# Reading a minibinder's interface with RsfS

The starting design is an 83-residue minibinder that rests its first and third helices against ribosomal silencing factor RsfS from Bacillota. Every structure here is modeled, and every verdict on binding is a prediction drawn from those models, not a measurement.

Target sequence: MTEASAVRIAKAAARAADDKKADDVQVLKMPEVMAETEYFVICSAETHVQVRTIVDAVVDALAKEGVKPLRQEGGPGNSWILLDFGAVIVHVFLEGDREYYSLERLWADAQPVAWDA

Starting binder: PPPSPYWQLSILLIKAFQMIVEVGKSGEVTEEDREEILSTLREILDVLENKGYSERIASAVKEFIIEIGRDNGLQFVVDFIEQ

This is the structural model for those sequences.
């Protein structure tokens, strides 16, 4: 996946999450590790039902771009769901956990990417 | 395709988070619980040292683990990271 495709896919995931009313949607360009460039899409939801709705919406939107998840961790009842789309990793949190542990600071070195234009 | 470094770190963090919270709720730490948690924490520290993560990210991850350990009454987690 090229960097331009990764940015496009990250923005598509962010818009899909926002369409389902995810909270505080962010796209982050992560510091390189082992010369690899990766993007995070981070958002949260207030209920487990909404978390699942967002996850399904992201998967469906990226399928229309020809991209399938390589793997997923978490599921119903989990507070932190991860989707691996290669150079794009999507994090969906239950809102209380995101605020409680200040999880945004884990990625403070990452560069925010505008996605809602 | 093999998982990226950020996927590996993220998965280990979820695993550590889930175990620490579950064990904290139970109120009793078995030897199996302790071994699983410390094994996961060792993997996190190894990844942070050997995969070229920034020092800022490494520090943030350690602080995160200390906070969840402390908030869930698992002093051995805090002690392990601060050593």
């Amino acid at each position: 996946m090229t960097e331009a495709s990764a940015v496009r896919i990250a923005k598509a995931a962010a818009r899909a999450a926002d369409d389902k009313k995810a909270d505080d949607v962010q796209v982050l360009k992560m510091p390189e590790v082992m010369a690899e460039t990766e993007y995070f899409v981070i958002c949260s939801a207030e209920t487990h039902v909404q978390v699942r709705t967002i996850v399904d919406a992201v998967v469906d939107a990226l399928a229309k771009e020809g991209v399938k998840p390589l793997r997923q961790e978490g599921g119903p009842g989990n507070s932190w769901i991860l989707l691996d789309f290669g150079a794009v990793i999507v994090h969906v949190f239950l809102e209380g956990d995101r605020e409680y542990y200040s999880l945004e600071r884990l990625w403070a070195d990452a560069q925010p990417v505008a996605w809602d234009a | 395709p093999p998982p990226s470094p950020y996927w590996q770190l993220s998965i280990l963090l979820i695993k550590a988070f889930q175990m620490i919270v579950e064990v904290g709720k139970s109120g009793e730490v078995t030897e199996e619980d302790r071994e699983e948690i410390l094994s996961t924490l060792r993997e996190i520290l190894d990844v942070l040292e050997n995969k070229g993560y920034s020092e800022r990210i490494a520090s943030a991850v350690k602080e995160f683990i200390i906070e969840i350990g402390r908030d869930n009454g698992l002093q051995f987690v805090v002690d392990f990271i601060e050593q």

On the binder's helix 1, Tyr6 sits among target Met30, Pro31, Val33, Glu38 and Phe40, while Trp7 lies across the target's strands. Binder Leu13 and Ile14 meet target Trp80, and helix 3 runs past target Arg105, Leu106 and Asp109.

All replacements are in the binder. Each mutant is built from and compared with the reference, meaning the best design so far.

## 1. Early in helix 1

Problem: What does Tyr6Phe/Leu9Pro do to the complex?

Solution: It is predicted to destabilize it. Phe6 keeps the ring's packing but lacks the hydroxyl, and the hydrogen bond to the backbone of target Pro31 disappears. Pro9 loses leucine's contact with target Trp107 and may distort the helix. Either replacement could be responsible.

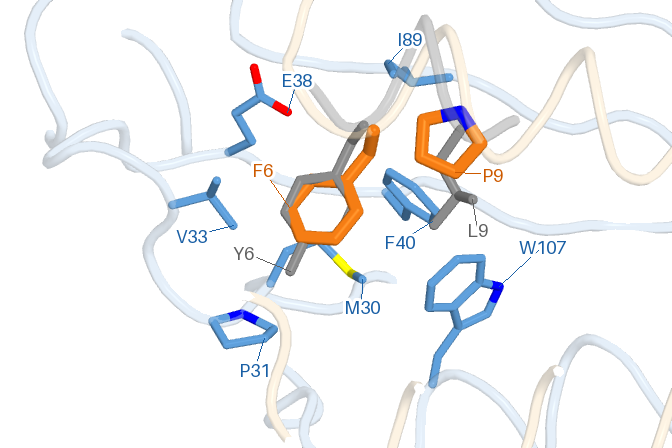
Tyr6Phe/Leu9Pro near target Pro31, Phe40 and Trp107, with old side chains gray, new ones orange and target residues blue. In every panel, a dashed line is a polar contact in that particular model; a bond that most other predictions lack is treated as absent in the text.

## 2. An acid and a leucine

Problem: How does Trp7Asp/Lys51Leu compare?

Solution: It ranks about the same, so the reference stays. Of tryptophan's broad packing, Asp7 retains only target Ile89, and it sits near the like charges of target Glu38 and Asp84. Leu51, in a loop, gains hydrophobic contact with target Met34. That might compensate, but the contacts do not fully explain the tie.

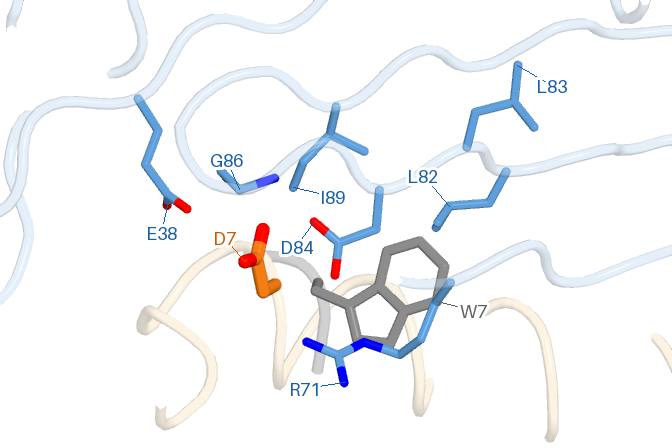
Trp7Asp beside target Glu38, Asp84 and Ile89.

## 3. Larger side chains on two helices

Problem: Where does Ser10Arg/Asn72Tyr rank?

Solution: Far lower. In the reference, Ser10 lies against target Leu82, and Asn72 has no consistent target partner. The mutant cannot be placed reliably, so its contacts are unknown. Arginine may be too large for the serine's space, though that is only an inference.

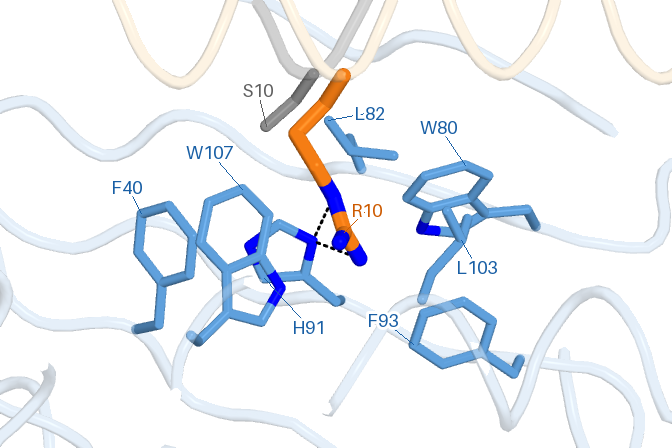
Ser10Arg with target Phe40, Trp80, Leu82 and His91.

## 4. Polar residues on helix 1

Problem: What follows from Trp7Asn/Leu9Arg?

Solution: The pair is predicted to be harmful. Asn7 hydrogen-bonds to target Asp84 and touches Ile89, but covers much less of the strands. Arg9 only grazes target Met30 and Trp107, whereas leucine rested against the latter. The new polar bond may not repay the lost packing.

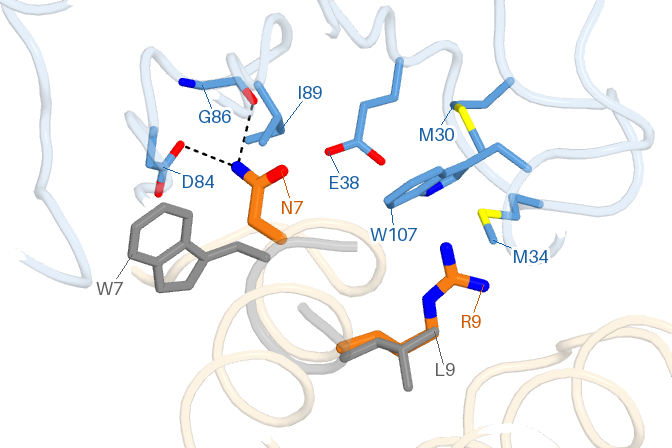
Trp7Asn/Leu9Arg near target Asp84, Ile89 and Trp107.

## 5. A valine and a proline

Problem: Does Leu13Val/Ile57Pro shift the ranking?

Solution: Hardly: it is predicted to be harmless, and the reference is unchanged. The shorter Val13 draws back from target Trp80, while position 57 on helix 3 trades target Pro31 for Asp109. Neither original contact appears essential here.

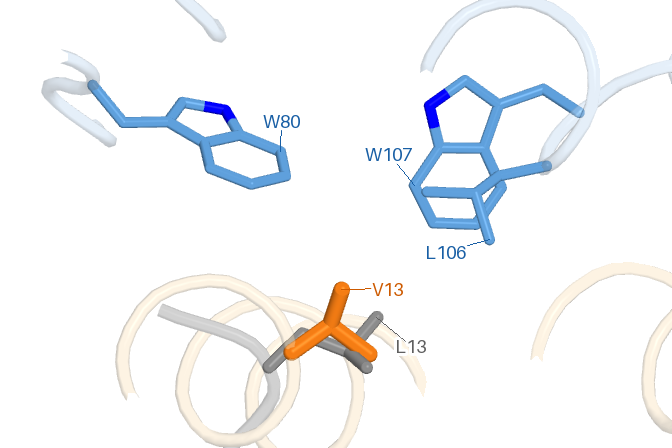
Leu13Val beside target Trp80, Leu106 and Trp107.

## 6. Alanine at position 14

Problem: What is the effect of Ile14Ala?

Solution: This replacement is predicted to stabilize the complex, and the mutant becomes the reference. Isoleucine touched target Trp80 and Leu82, while alanine keeps only Trp80. No new contact explains the gain. Perhaps isoleucine, which branches next to the backbone, fits awkwardly here, or alanine better supports the helix.

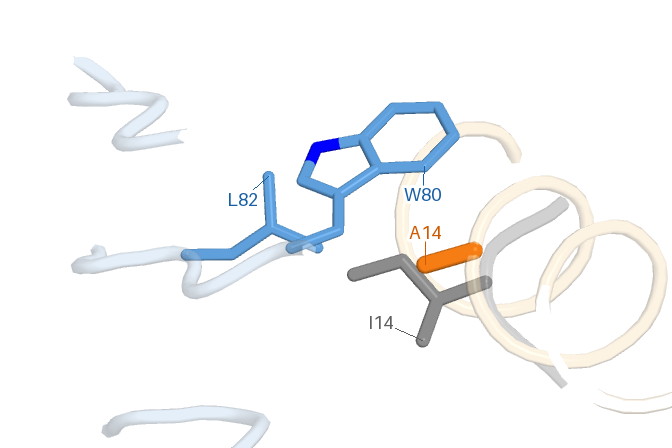
Ile14Ala next to target Trp80 and Leu82.

## 7. Around the start of helix 1

Problem: How does Ser4Glu/Trp7Tyr fare?

Solution: It ranks lower. Ser4 hydrogen-bonded to target Glu38, whereas Glu4 brings a negative charge close to target Glu36 and Glu38. Tyr7 still reaches target Arg71, Asp84 and Ile89 but covers less than tryptophan, and the binder's N-terminus lets go of target Leu70 and Arg71. Repulsion and lost packing may both contribute.

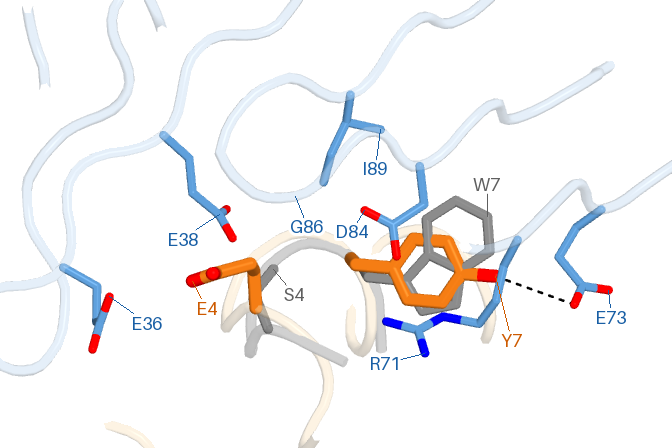
Ser4Glu/Trp7Tyr among target Glu36, Glu38, Arg71 and Asp84.

## 8. A pair of lysines

Problem: What happens with Trp7Lys/Ile11Lys?

Solution: Together they are predicted to destabilize the complex. Both lysines form salt bridges with target Asp84, but Lys11 also approaches the positive target Arg71 and loses isoleucine's contact with target Glu73. Most of tryptophan's packing goes too, suggesting that charge pairing is not enough on this mixed surface.

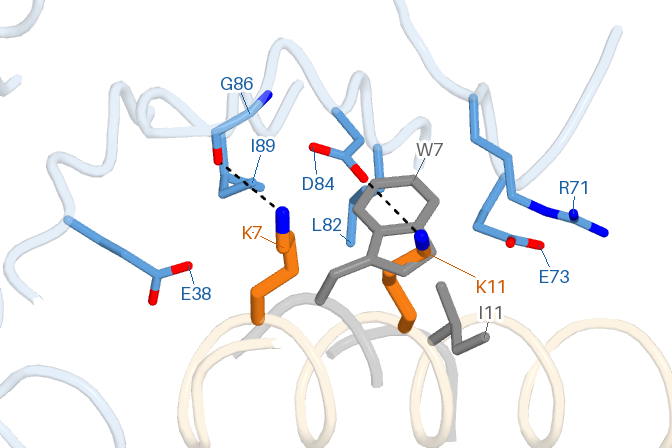
Trp7Lys/Ile11Lys near target Arg71, Leu82 and Asp84.

## 9. Aliphatic residues along helix 1

Problem: Is Trp7Ile/Gln18Leu predicted to help or harm?

Solution: The prediction is that it is harmful. Ile7 reaches only target Glu38 and Ile89. Leu18 gives up glutamine's hydrogen bond to target Asn78 and instead rests against target Glu73, Gly74 and Asn78. The missing ring, the missing bond or both could account for the drop.

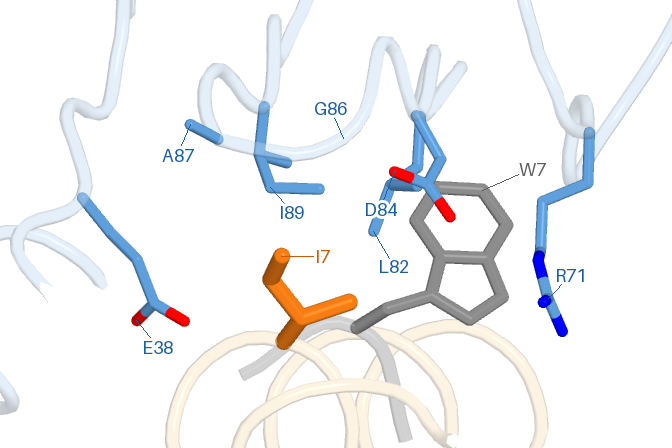
Trp7Ile with target Glu38, Arg71, Asp84 and Ile89.

## 10. Entering helix 3

Problem: Where does Tyr53Arg/Ile57Trp land?

Solution: It ranks below the reference. In the loop, Arg53 only brushes target Val33, which tyrosine leaned on. Trp57 adds a hydrogen bond to the backbone of target Leu106, but binder Ala60 loses contact with that residue, so the large ring may nudge helix 3 aside.

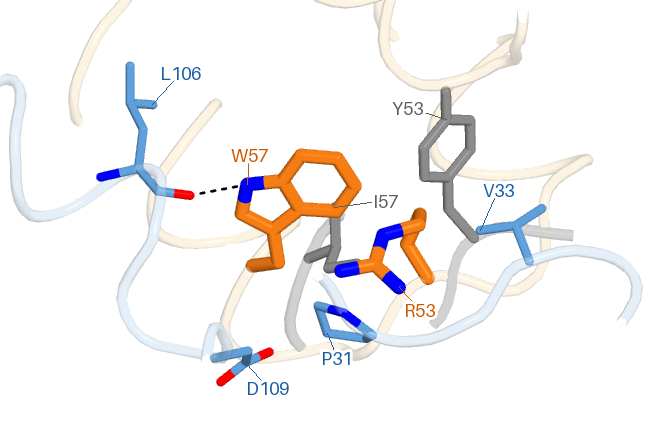
Tyr53Arg/Ile57Trp near target Pro31, Val33 and Leu106.

## 11. Replacing two alanines

Problem: How does the complex respond to Ala14Ile/Ala60Trp?

Solution: The pair is predicted to destabilize it strongly. Ile14 regains target Leu82, and Trp60 extends beyond target Leu106 to Arg105 and Ala108, yet binder Leu13 loses target Trp80. Isoleucine has already ranked below alanine at 14. The size of this drop suggests that bulk at 60 adds a cost, though Trp60 is not tested alone.

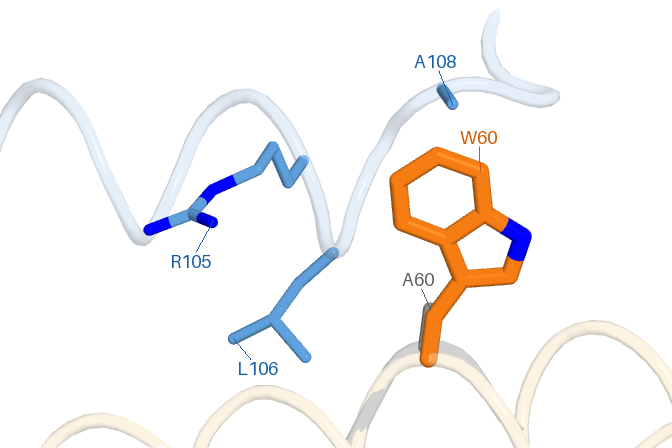
Ala60Trp beside target Arg105, Leu106 and Ala108.

## 12. Removing positive charges

Problem: What comes of Lys51Ala/Arg56Leu?

Solution: The ranking is essentially unchanged, and the reference stays. Position 51 remains at the fringe of target Val33 and Met34. Leu56 still touches target Asp109 but cannot form arginine's salt bridge, while binder Ser54 gains a hydrogen bond to that acid. The bridge seems dispensable.

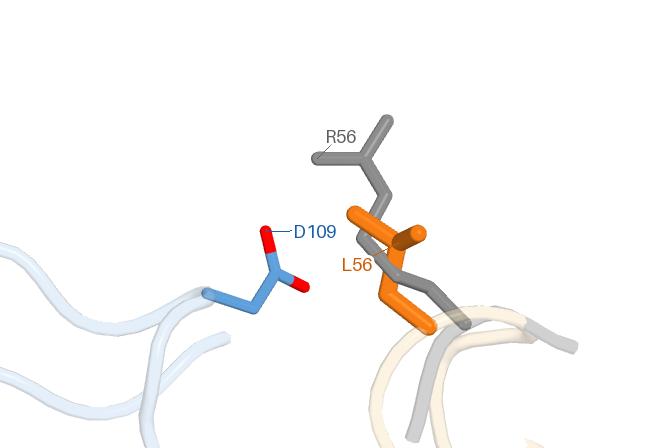
Arg56Leu next to target Asp109.

## 13. Positions 1 and 6

Problem: What does Pro1Gln/Tyr6Ala change?

Solution: This mutant ranks lower. Gln1 preserves proline's contacts with target Leu70 and Arg71. Ala6 touches only target Thr37 and Phe40, losing tyrosine's packing and hydrogen bond around target Pro31. The contacts point to position 6, although the pair does not isolate it.

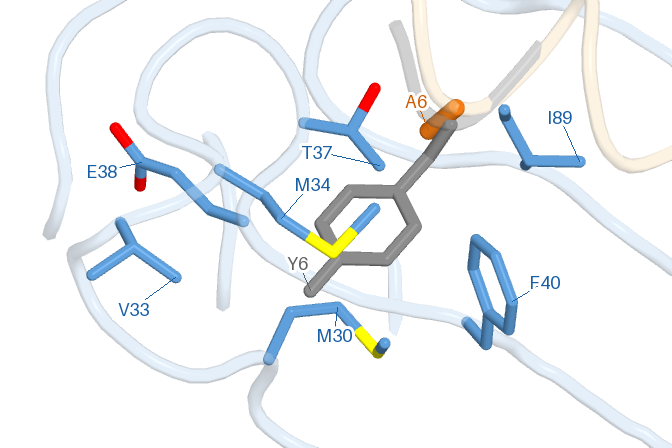
Tyr6Ala among target Met30, Val33, Thr37 and Phe40.

## 14. Positions 3 and 18

Problem: How does Pro3Leu/Gln18Ile rank?

Solution: Much lower than the reference. Leu3 keeps little of proline's contact with target Arg71, and binder Pro1 loses its hold nearby. Ile18 cannot make glutamine's hydrogen bond to target Asn78 and only skims that loop. Loosening both sites may outweigh the packing gained elsewhere along helix 1.

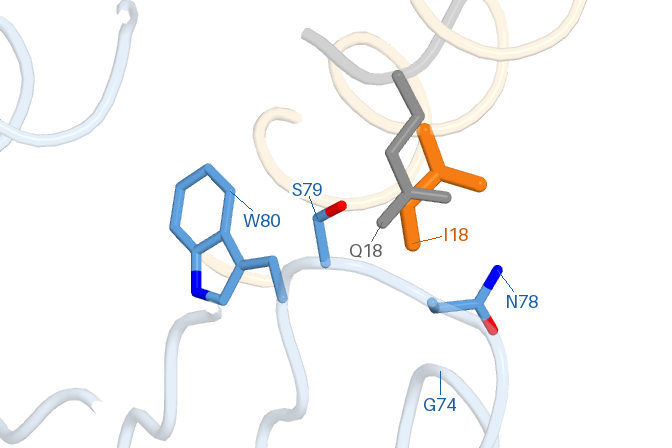
Gln18Ile near target Gly74, Asn78, Ser79 and Trp80.

## 15. Valine at position 6

Problem: What does Tyr6Val do on its own?

Solution: It is predicted to be harmful. Val6 meets target Met34, Thr37 and Phe40 but loses tyrosine's reach to target Met30, Pro31, Val33 and Glu38, including the hydrogen bond. Binder Pro5 and Ser10 also lose packing, as they do with Ala6. This site appears to favor tyrosine's long, polar-tipped ring over a small hydrophobe.

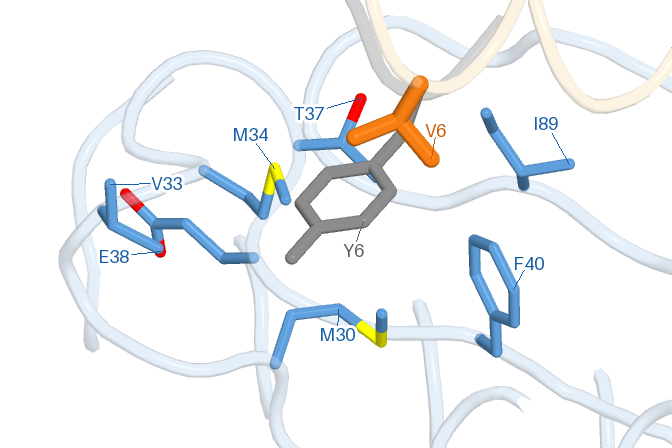
Tyr6Val beside target Met34, Thr37 and Phe40.

## 16. The middle of helix 1

Problem: How does Ile11Met/Ala14Leu compare?

Solution: It ranks higher, and both replacements pass into the reference. Met11 keeps contact with target Glu73 but leaves Leu82. Leu14 spans target Glu73, Trp80 and Leu82, where alanine met only Trp80. Neither new side chain branches next to the backbone, which may suit this stretch of helix.

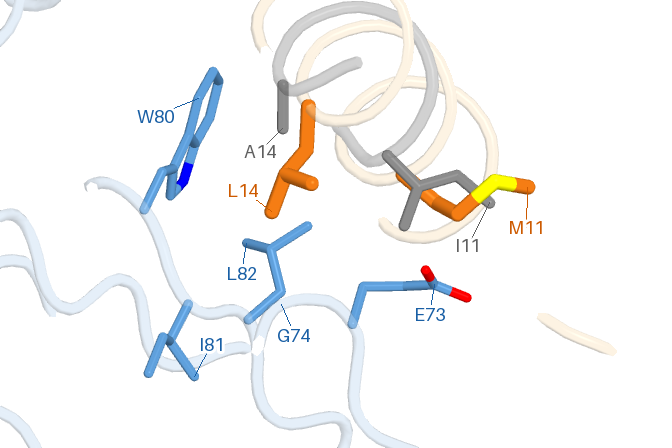
Ile11Met/Ala14Leu with target Glu73, Trp80 and Leu82.

## 17. Revisiting position 14

Problem: With Met11 in place, what does Leu14Ala do?

Solution: It is predicted to be harmless, and the reference keeps Leu14. Alanine loses target Glu73 but still touches Trp80 and Leu82, while binder Gln18 gains a hydrogen bond to the backbone of target Ser79. Since either residue serves at 14, Met11 probably supplies most of the preceding gain.

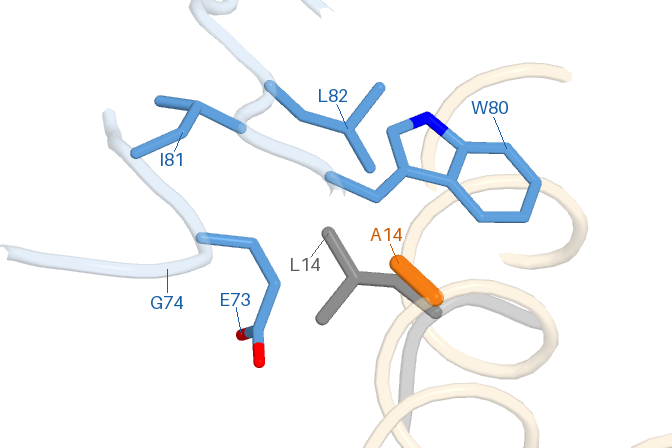
Leu14Ala near target Glu73, Trp80 and Leu82.

## 18. A helix position and a loop position

Problem: What is the outcome of Lys15Arg/Tyr53Ile?

Solution: The pair is predicted to be helpful and is carried forward. Lys15 scarcely reached target Glu73, whereas Arg15 forms a salt bridge with it. Ile53 eases away from target Val33, and binder Ile57 settles against target Pro31 and Trp107. Arginine's broad, charged tip is a plausible contributor, but the loop replacement may matter too.

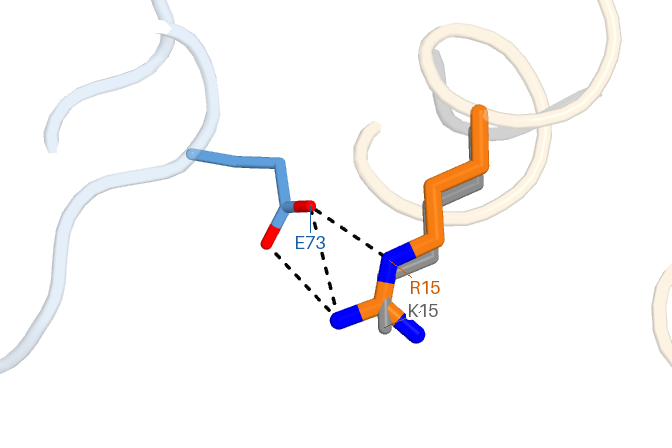
Lys15Arg next to target Glu73.

## 19. Positions 11 and 57

Problem: Does Met11Arg/Ile57Thr move the ranking?

Solution: It comes out about level, so neither replacement is kept. Arg11 lies against target Glu73 as methionine did, perhaps through its similarly long, flexible stem. Thr57 loses target Pro31, retains Trp107 and hydrogen-bonds to target Asp109, a trade that may roughly balance.

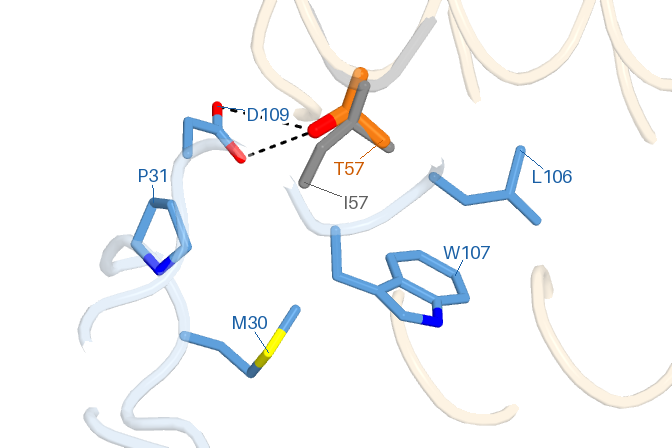
Ile57Thr among target Pro31, Trp107 and Asp109.

## The best design

Mutant 18 is the best overall. It ranks far above the start, and its interface is predicted with confidence.

Final binder: PPPSPYWQLSMLLLRAFQMIVEVGKSGEVTEEDREEILSTLREILDVLENKGISERIASAVKEFIIEIGRDNGLQFVVDFIEQ

It differs from the start by Ile11Met/Ile14Leu/Lys15Arg/Tyr53Ile. In its model, binder Phe17, Phe64 and Ile68 also gather around target Tyr101, and binder Asp71 hydrogen-bonds to target Tyr100.

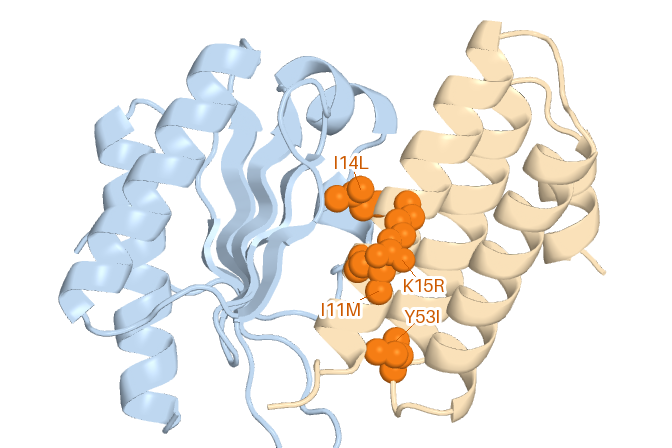
The whole final complex, with the target pale blue, the binder pale orange and side chains that differ from the start as orange spheres.

## What RsfS wants from a binder

The predictions favor two aromatic anchors on helix 1. Tyr6 packs and hydrogen-bonds at the target loop around Pro31, and every mutant replacing it ranks lower. Trp7 covers the target strands from Arg71 across to Ile89. Its case is less certain: it is never replaced alone, and although most mutants lacking it rank lower, Trp7Asp/Lys51Leu ties.

Facing target Glu73, Trp80 and Leu82, the models prefer a long, flexible side chain at binder position 11, and alanine or leucine over isoleucine at 14. Arginine at 15, introduced together with Ile53, supplies a charge partner for target Glu73. Binder positions 51 and 56 appear tolerant, and 57 accepts proline or threonine in the pairs tried.

With the caution that these replacements come in pairs, the predictions argue against bulky residues at binder positions 10, 57 and 60, an acid at 4, and proline or arginine at 9. They also favor keeping Pro3 and a polar Gln18.